Q: What is the target?

A: It is Avd, a protein of a bacterial diversity-generating retroelement.

Q: Here is the target sequence: MAESPIFVKTYDLLQWLVPRTLKFPREHRFVLATRIQTRAFDLQRALLFAAKASSARDTAQALQRADVELAELRLNLRLALDLTVLDARGYAHVARLTDEVGKLLGGWQRTLAH

And here is the starting design, a 75-residue minibinder: GRKEVLKIIASILEEKVKKDPNYAAALKIIRKIVSDDEDDDEEARKIAASMTEEQFDIYIDALKQYAKLLKEANQ

The predicted pose of the binder on its target:
């Protein structure tokens, strides 16, 4: 469990992203930074629920929740780019991190679609 | 500067609050940003954490207008 690739990649995402949001300009610290942080932690929590679920149905439900959180995180990160809070290099980097989580998430969901 | 543009945004929001109380959260946060008192930051975080999606959209639209006006002021 501790070495599962999706949890490793989600931790890598959080470890890069959270400190970056703490350094946002003040006008973006209270709303945008907070929403990015919340989506990122809720993504991680949803994946933990999926890993702890006792049935394939509950696992699939938790993974669908994680998929929504990831989508909302991506929207908020694009907004950070559009508002010039993230530069193009930072956005490209975090986009790669979210894509890695998304690929692993989709793979997990596919195992349940049987 | 940035504070002058933020004060313009606050003035726009003050008029909108008269018709729609959903603008009040954005106004409160913008006023606290204009303030240099960091003790106000805790209340701004509390307001932000309780925002509905409509209130979030209002705040983001205000910041988009802020960015546009700031760009025009720096011409």
């Amino acid at each position: 469990m501790a070495e599962s690739p999706i949890f490793v990649k989600t931790y890598d995402l959080l470890q890069w992203l959270v400190p970056r949001t703490l350094k946002f300009p003040r006008e973006h610290r209270f709303v945008l930074a907070t929403r990015i942080q919340t989506r990122a932690f809720d993504l991680q929590r949803a994946l933990l629920f999926a890993a702890k679920a006792s049935s394939a149905r509950d696992t699939a439900q938790a993974l669908q929740r994680a998929d929504v959180e990831l989508a909302e995180l991506r929207l908020n990160l694009r907004l950070a780019l559009d508002l010039t809070v993230l530069d193009a290099r930072g956005y490209a980097h975090v986009a790669r991190l979210t894509d890695e989580v998304g690929k692993l998430l989709g793979g997990w969901q596919r195992t349940l679609a049987h | 500067g940035r504070k002058e543009v933020l004060k313009i945004i606050a003035s726009i929001l003050e008029e909108k609050v008269k018709k729609d109380p959903n603008y009040a959260a954005a106004l409160k946060i913008i006023r606290k940003i204009v303030s240099d008192d960091e003790d106000d930051d805790e209340e701004a975080r509390k307001i932000a954490a309780s925002m509905t999606e409509e209130q979030f959209d209002i705040y983001i639209d205000a910041l988009k207008q802020y960015a546009k006006l700031l760009k025009e002021a720096n011409q």

Where do they meet?

A: The site on Avd spans a loop from Pro25 to His28 and nearby helical residues, including Phe30, Val31, Arg35, Leu79 and Leu83. All the structures and outcomes we discuss are computed predictions, not measurements.

Q: Briefly, what does I33V do to binding?

A: It improves predicted binding, and the variant becomes the current lead. In binder helix 2, valine keeps isoleucine's backbone hydrogen bond to target Arg26 and its contacts with Glu27 and Phe30. It also rests against Arg26, which gains a backbone hydrogen bond with binder Asp37. The smaller side chain may let the target loop settle closer.

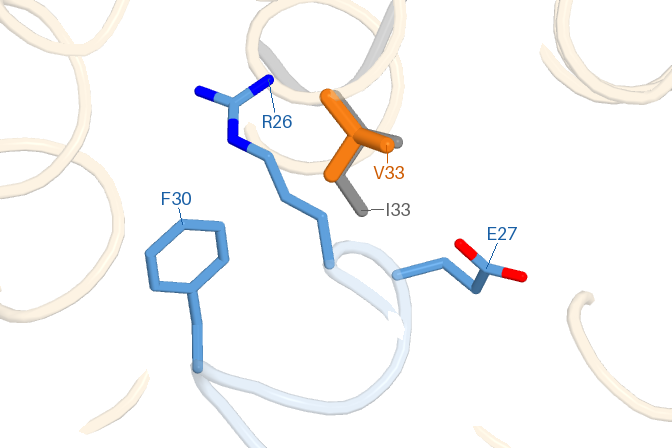
I33V is shown with the old side chain gray, the new one orange, and target Arg26, Glu27 and Phe30 blue. These views use one predicted model apiece and draw its polar contacts as dashes; the text counts only contacts that most of the models share.

Q: Should M51Q go into affinity maturation?

A: No, it is predicted to undermine binding severely. Met51, in a binder loop, lies against target Val31, and with glutamine no reliable binding arrangement emerges. A polar amide probably suits that hydrophobic spot poorly.

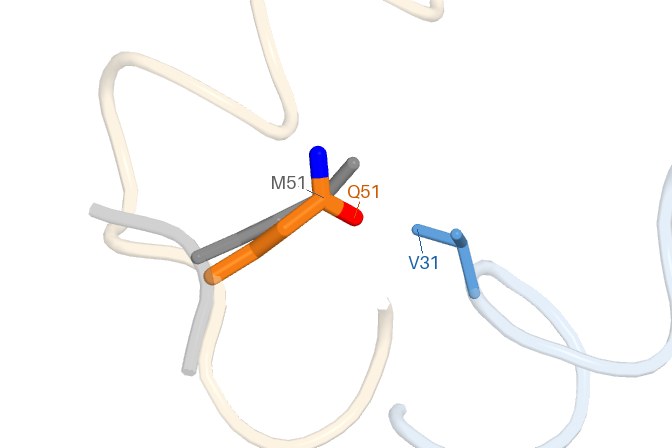
M51Q is overlaid on the earlier pose, beside target Val31.

Q: Can I order I60D without worrying about losing binding?

A: No, binding is expected to drop. Ile60 in binder helix 4 covers target Leu79 and Leu83, whereas aspartate only grazes Leu79. A short, charged side chain is likely a poor partner for leucines.

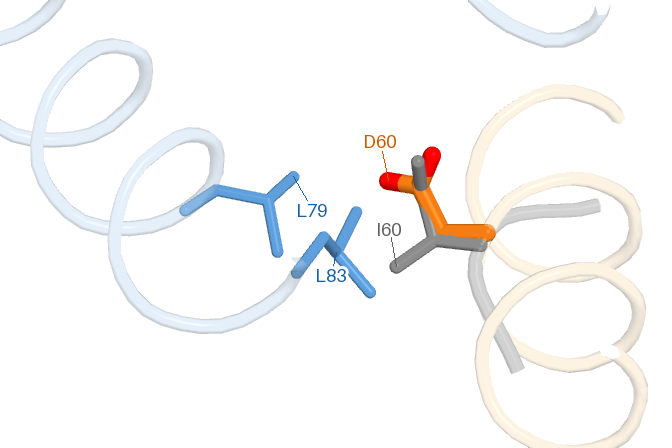
I60D appears with target Leu79 and Leu83.

Q: I need a binder at least as good as the current lead. Does L63Q clear that bar?

A: No, it is predicted to fall short. Leu63 in binder helix 4 touches target Glu27 and His28. Glutamine stays against His28 and hydrogen-bonds to the Glu27 backbone, but binder Asp37 loses its bond to target Arg26. The new polar contact apparently fails to repay what is lost.

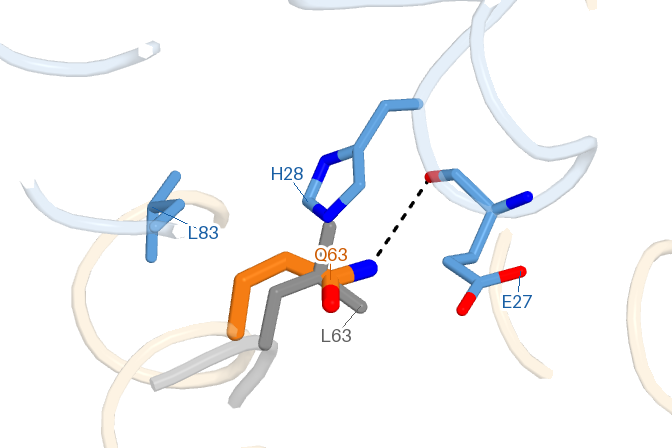
L63Q is shown with target Glu27, His28 and Leu83.

Q: Is R45M an upgrade?

A: No, the predictions make it a sideways move, so Arg45 stays in binder helix 3. Both side chains lean on target Phe30, and methionine also reaches Thr34 without evident benefit. Arginine's hydrocarbon stem may matter more here than its charge.

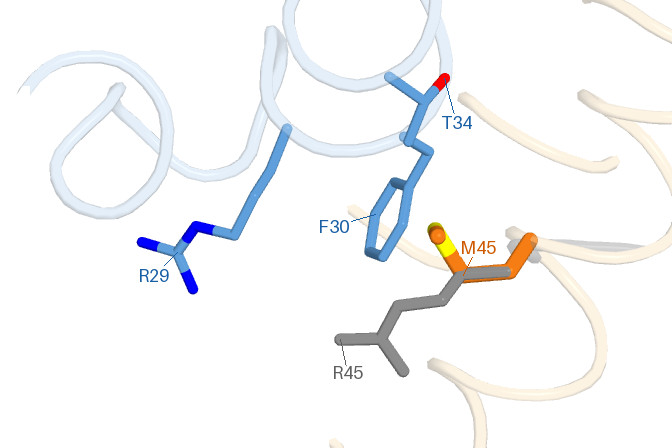
R45M appears with target Arg29, Phe30 and Thr34.

Q: What does D36V do to binding?

A: It sharply impairs predicted binding. Asp36, in a binder loop, forms a salt bridge with target Arg26, while valine finds no lasting partner. The binder shifts, and its Lys32 and Val33 lose their backbone hydrogen bonds to Arg26. New contacts, from binder Arg2 and Val5 to target Glu27 and from binder Glu38 to Arg26, do not compensate. The salt bridge may hold this region in register.

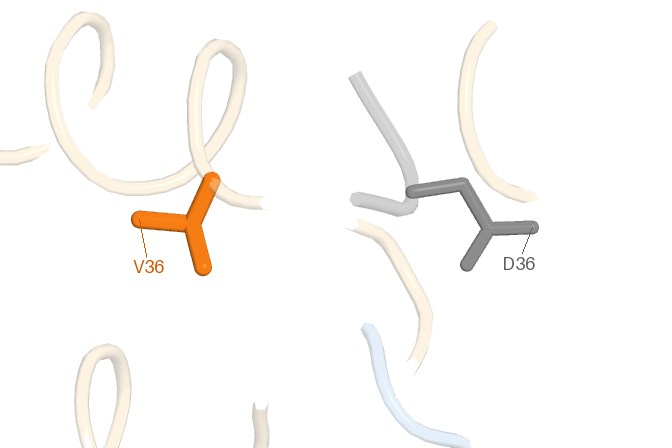
D36V is shown with the old binder overlaid on the new pose and no target residue near enough to draw.

Q: Does M51I belong in affinity maturation?

A: Yes, it boosts modelled binding and joins the current lead. Isoleucine in this binder loop touches target Val31 as methionine does, while binder Asp37 loses its hydrogen bond to target Arg26. The contacts do not explain the gain, though a less flexible hydrophobic side chain might steady the loop.

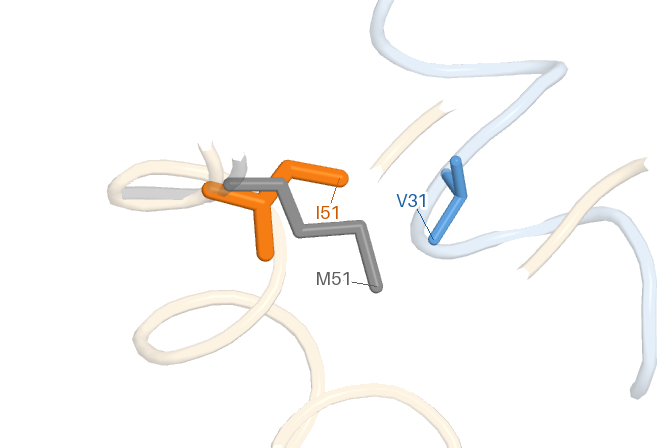
M51I appears beside target Val31.

Q: Can I safely order Y59L?

A: No, predicted binding drops. Tyr59 in binder helix 4 touches target Val31 and hydrogen-bonds to the Glu27 backbone; leucine keeps only the Val31 contact. The binder shifts, so its Arg2 loses a salt bridge with Glu27 and approaches the like-charged target Arg26, while binder Lys32 and Val33 each lose a contact with Arg26. Tyrosine's hydroxyl plausibly helps set the orientation.

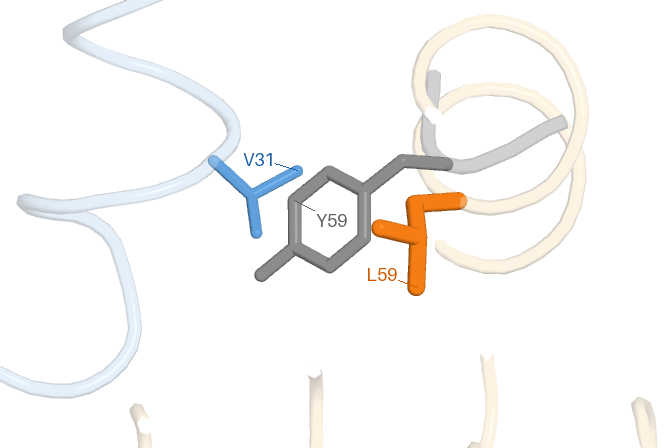
Y59L is shown near target Val31, with the old binder overlaid on the new pose.

Q: Does L63M at least match the current lead?

A: Yes, it is predicted to surpass it, and it is carried forward. Methionine in binder helix 4 keeps leucine's contacts with target Glu27 and His28 and adds Leu83. Its longer, nonpolar chain seems to link the loop and helical parts of the site.

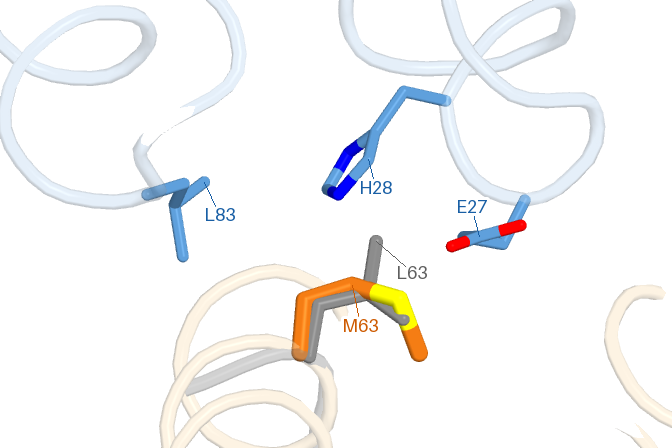
L63M appears with target Glu27, His28 and Leu83.

Q: Is R2H an upgrade?

A: No, it is a predicted downgrade. Arg2 in binder helix 1 forms a salt bridge with target Glu27, but histidine makes no consistent contact. It is shorter and mostly uncharged, so it probably lacks both the reach and the attraction.

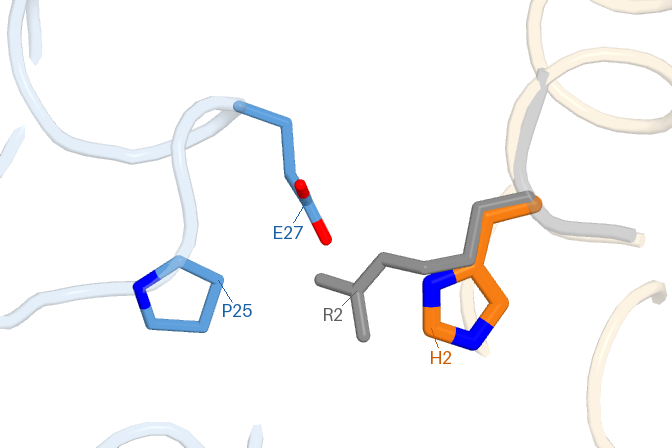
R2H is shown with target Pro25 and Glu27.

Q: In short, how does D36A affect binding?

A: It greatly impairs predicted binding. Alanine cannot form this binder loop's salt bridge to target Arg26, and the variant cannot be placed with confidence. Since valine also fares badly, the missing carboxylate is a likelier cause than the replacement's shape.

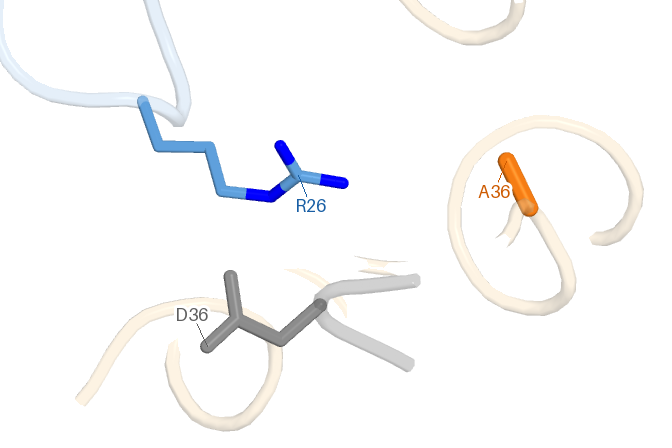
D36A is overlaid on the earlier pose, beside target Arg26.

Q: Should A44L go into affinity maturation?

A: It is optional, as predicted binding is about the same, and Ala44 stays. Either residue in binder helix 3 meets target Phe30. With leucine, binder Asp37 gains a backbone hydrogen bond to target Arg26, but binder Lys32 and Val33 lose theirs, and Val33 leaves Phe30. The extra bulk seems only to redistribute contacts.

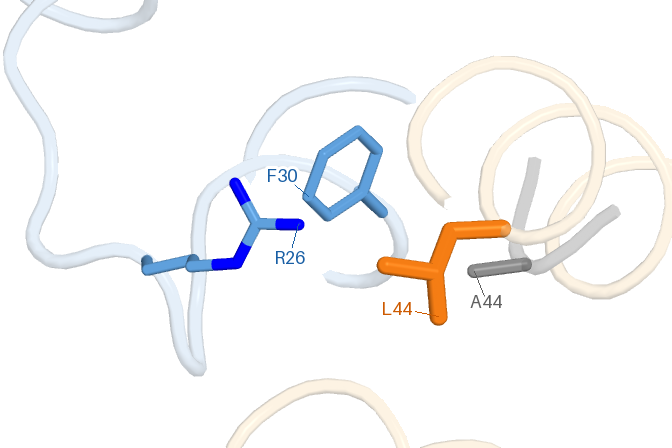
A44L appears with target Arg26 and Phe30.

Q: Can I order D37Y without risking binding?

A: No, binding is expected to fall steeply. Asp37, in a binder loop, only brushes target Arg26 in the current lead, yet tyrosine leaves the binder's placement uncertain. So slight a contact does not explain the loss. The ring may crowd the target loop, or aspartate may help shape the binder's own.

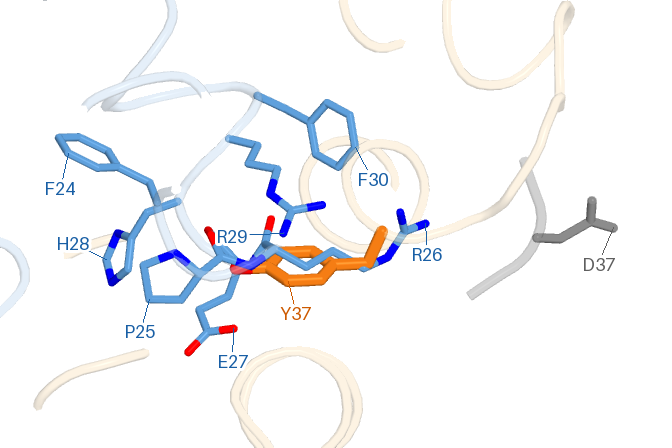
D37Y is overlaid on the earlier pose, with target residues Phe24 through Phe30.

Q: Is V33I at least as good as the current lead?

A: No, it falls short in the predictions. Restoring isoleucine to binder helix 2 preserves the backbone hydrogen bond to target Arg26 and the contacts with Glu27 and Phe30, but gives up the close fit against Arg26. This agrees with the first round.

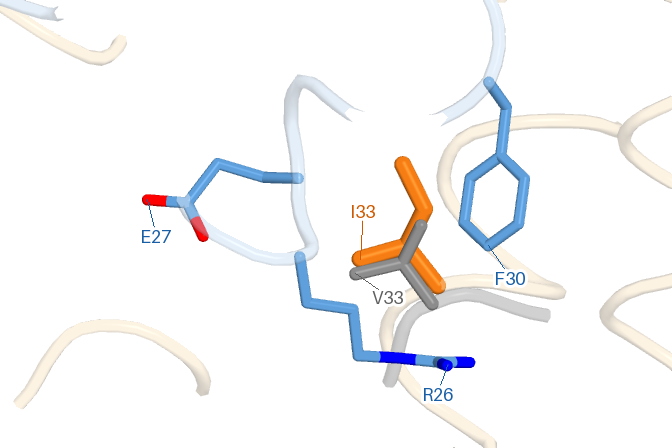
V33I is shown with target Arg26, Glu27 and Phe30.

Q: Is F56L a step up?

A: No, it is a large predicted step down. Phe56 in binder helix 4 spans target Val31, Arg35 and Leu79. Leucine reaches only Arg35, and binder Ala48 also loses touch with Val31. The broad ring appears necessary to cover this patch.

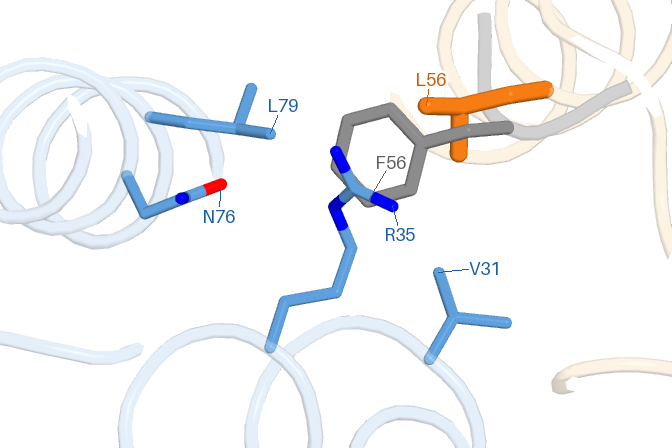
F56L appears with target Val31, Arg35, Asn76 and Leu79.

Q: What is the effect of R2K?

A: Essentially none on predicted binding, so Arg2 stays. Lysine in binder helix 1 keeps the salt bridge to target Glu27, although binder Val33 no longer nestles against target Arg26. Taken with histidine, this suggests that a long, positive side chain is what counts.

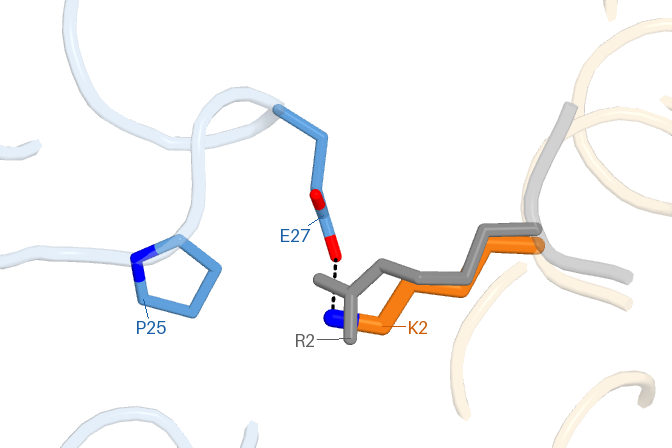
R2K is shown with target Pro25 and Glu27.

Q: Should I take F56I into affinity maturation?

A: No, it badly undermines modelled binding. Without the binder's ring against target Val31, Arg35 and Leu79, no dependable arrangement is found. As with leucine, being hydrophobic is apparently not enough.

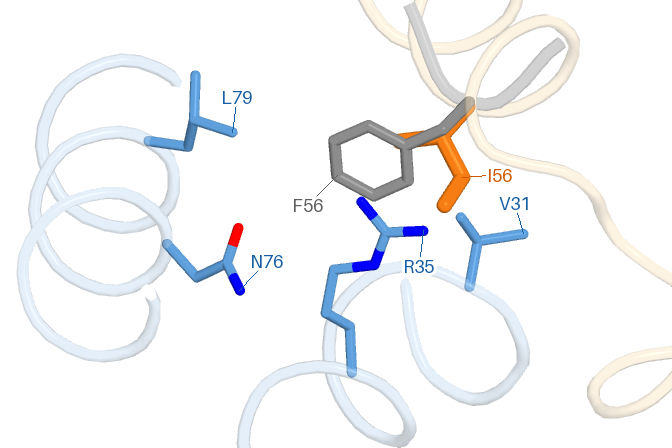
F56I is overlaid on the earlier pose, with target Val31, Arg35, Asn76 and Leu79.

Q: Can I order K64E and expect binding to hold?

A: No, a large drop is predicted. Lys64 in binder helix 4 lies against target Leu83, and the glutamate variant has no trustworthy placement. That contact alone does not explain so large an effect, though the shorter hydrocarbon stem and reversed charge may both contribute.

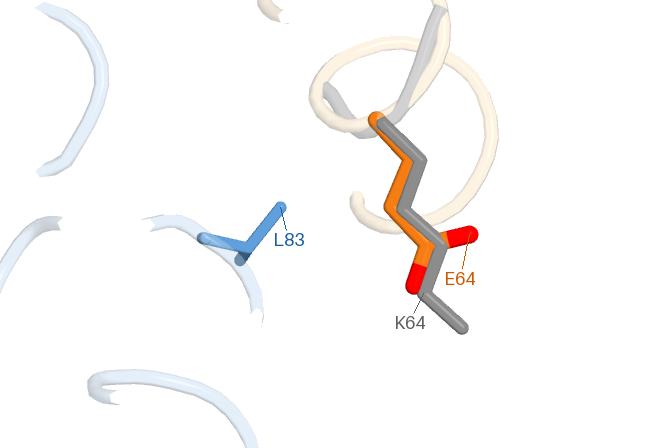
K64E is overlaid on the earlier pose, beside target Leu83.

Q: Which design is best overall?

A: The one carrying I33V, M51I and L63M, which is predicted to bind far better than the start and has a confidently modelled interface: GRKEVLKIIASILEEKVKKDPNYAAALKIIRKVVSDDEDDDEEARKIAASITEEQFDIYIDAMKQYAKLLKEANQ

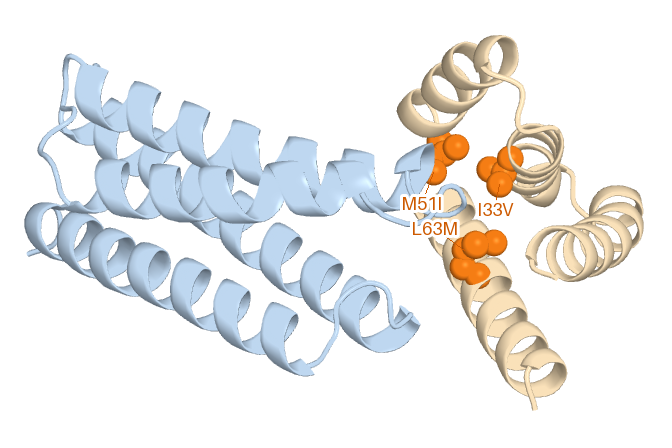
The whole complex shows the target in pale blue and the binder in pale orange, with I33V, M51I and L63M as orange spheres.

Q: What does this target want from a binder?

A: At the target's loop, the predictions favor complementary charges: binder Asp36 for target Arg26, and arginine or lysine at binder position 2 for target Glu27. Close by, they prefer valine to isoleucine at binder position 33, and a hydrogen-bonding tyrosine to leucine at 59.

Over target Val31, Leu79 and Leu83, they favor nonpolar cover from the binder: an aromatic ring at 56, isoleucine at 60 and methionine's reach at 63. Isoleucine is also preferred at 51, perhaps indirectly, since it is not among the best design's main contacts. Binder positions 44 and 45, facing target Phe30, accept the hydrophobic replacements tried without gain.

The predictions argue against polar replacements at binder positions 51, 60 and 63, removing the charge at 2 or 36, losing the ring at 56 or 59, and placing tyrosine at 37 or glutamate at 64.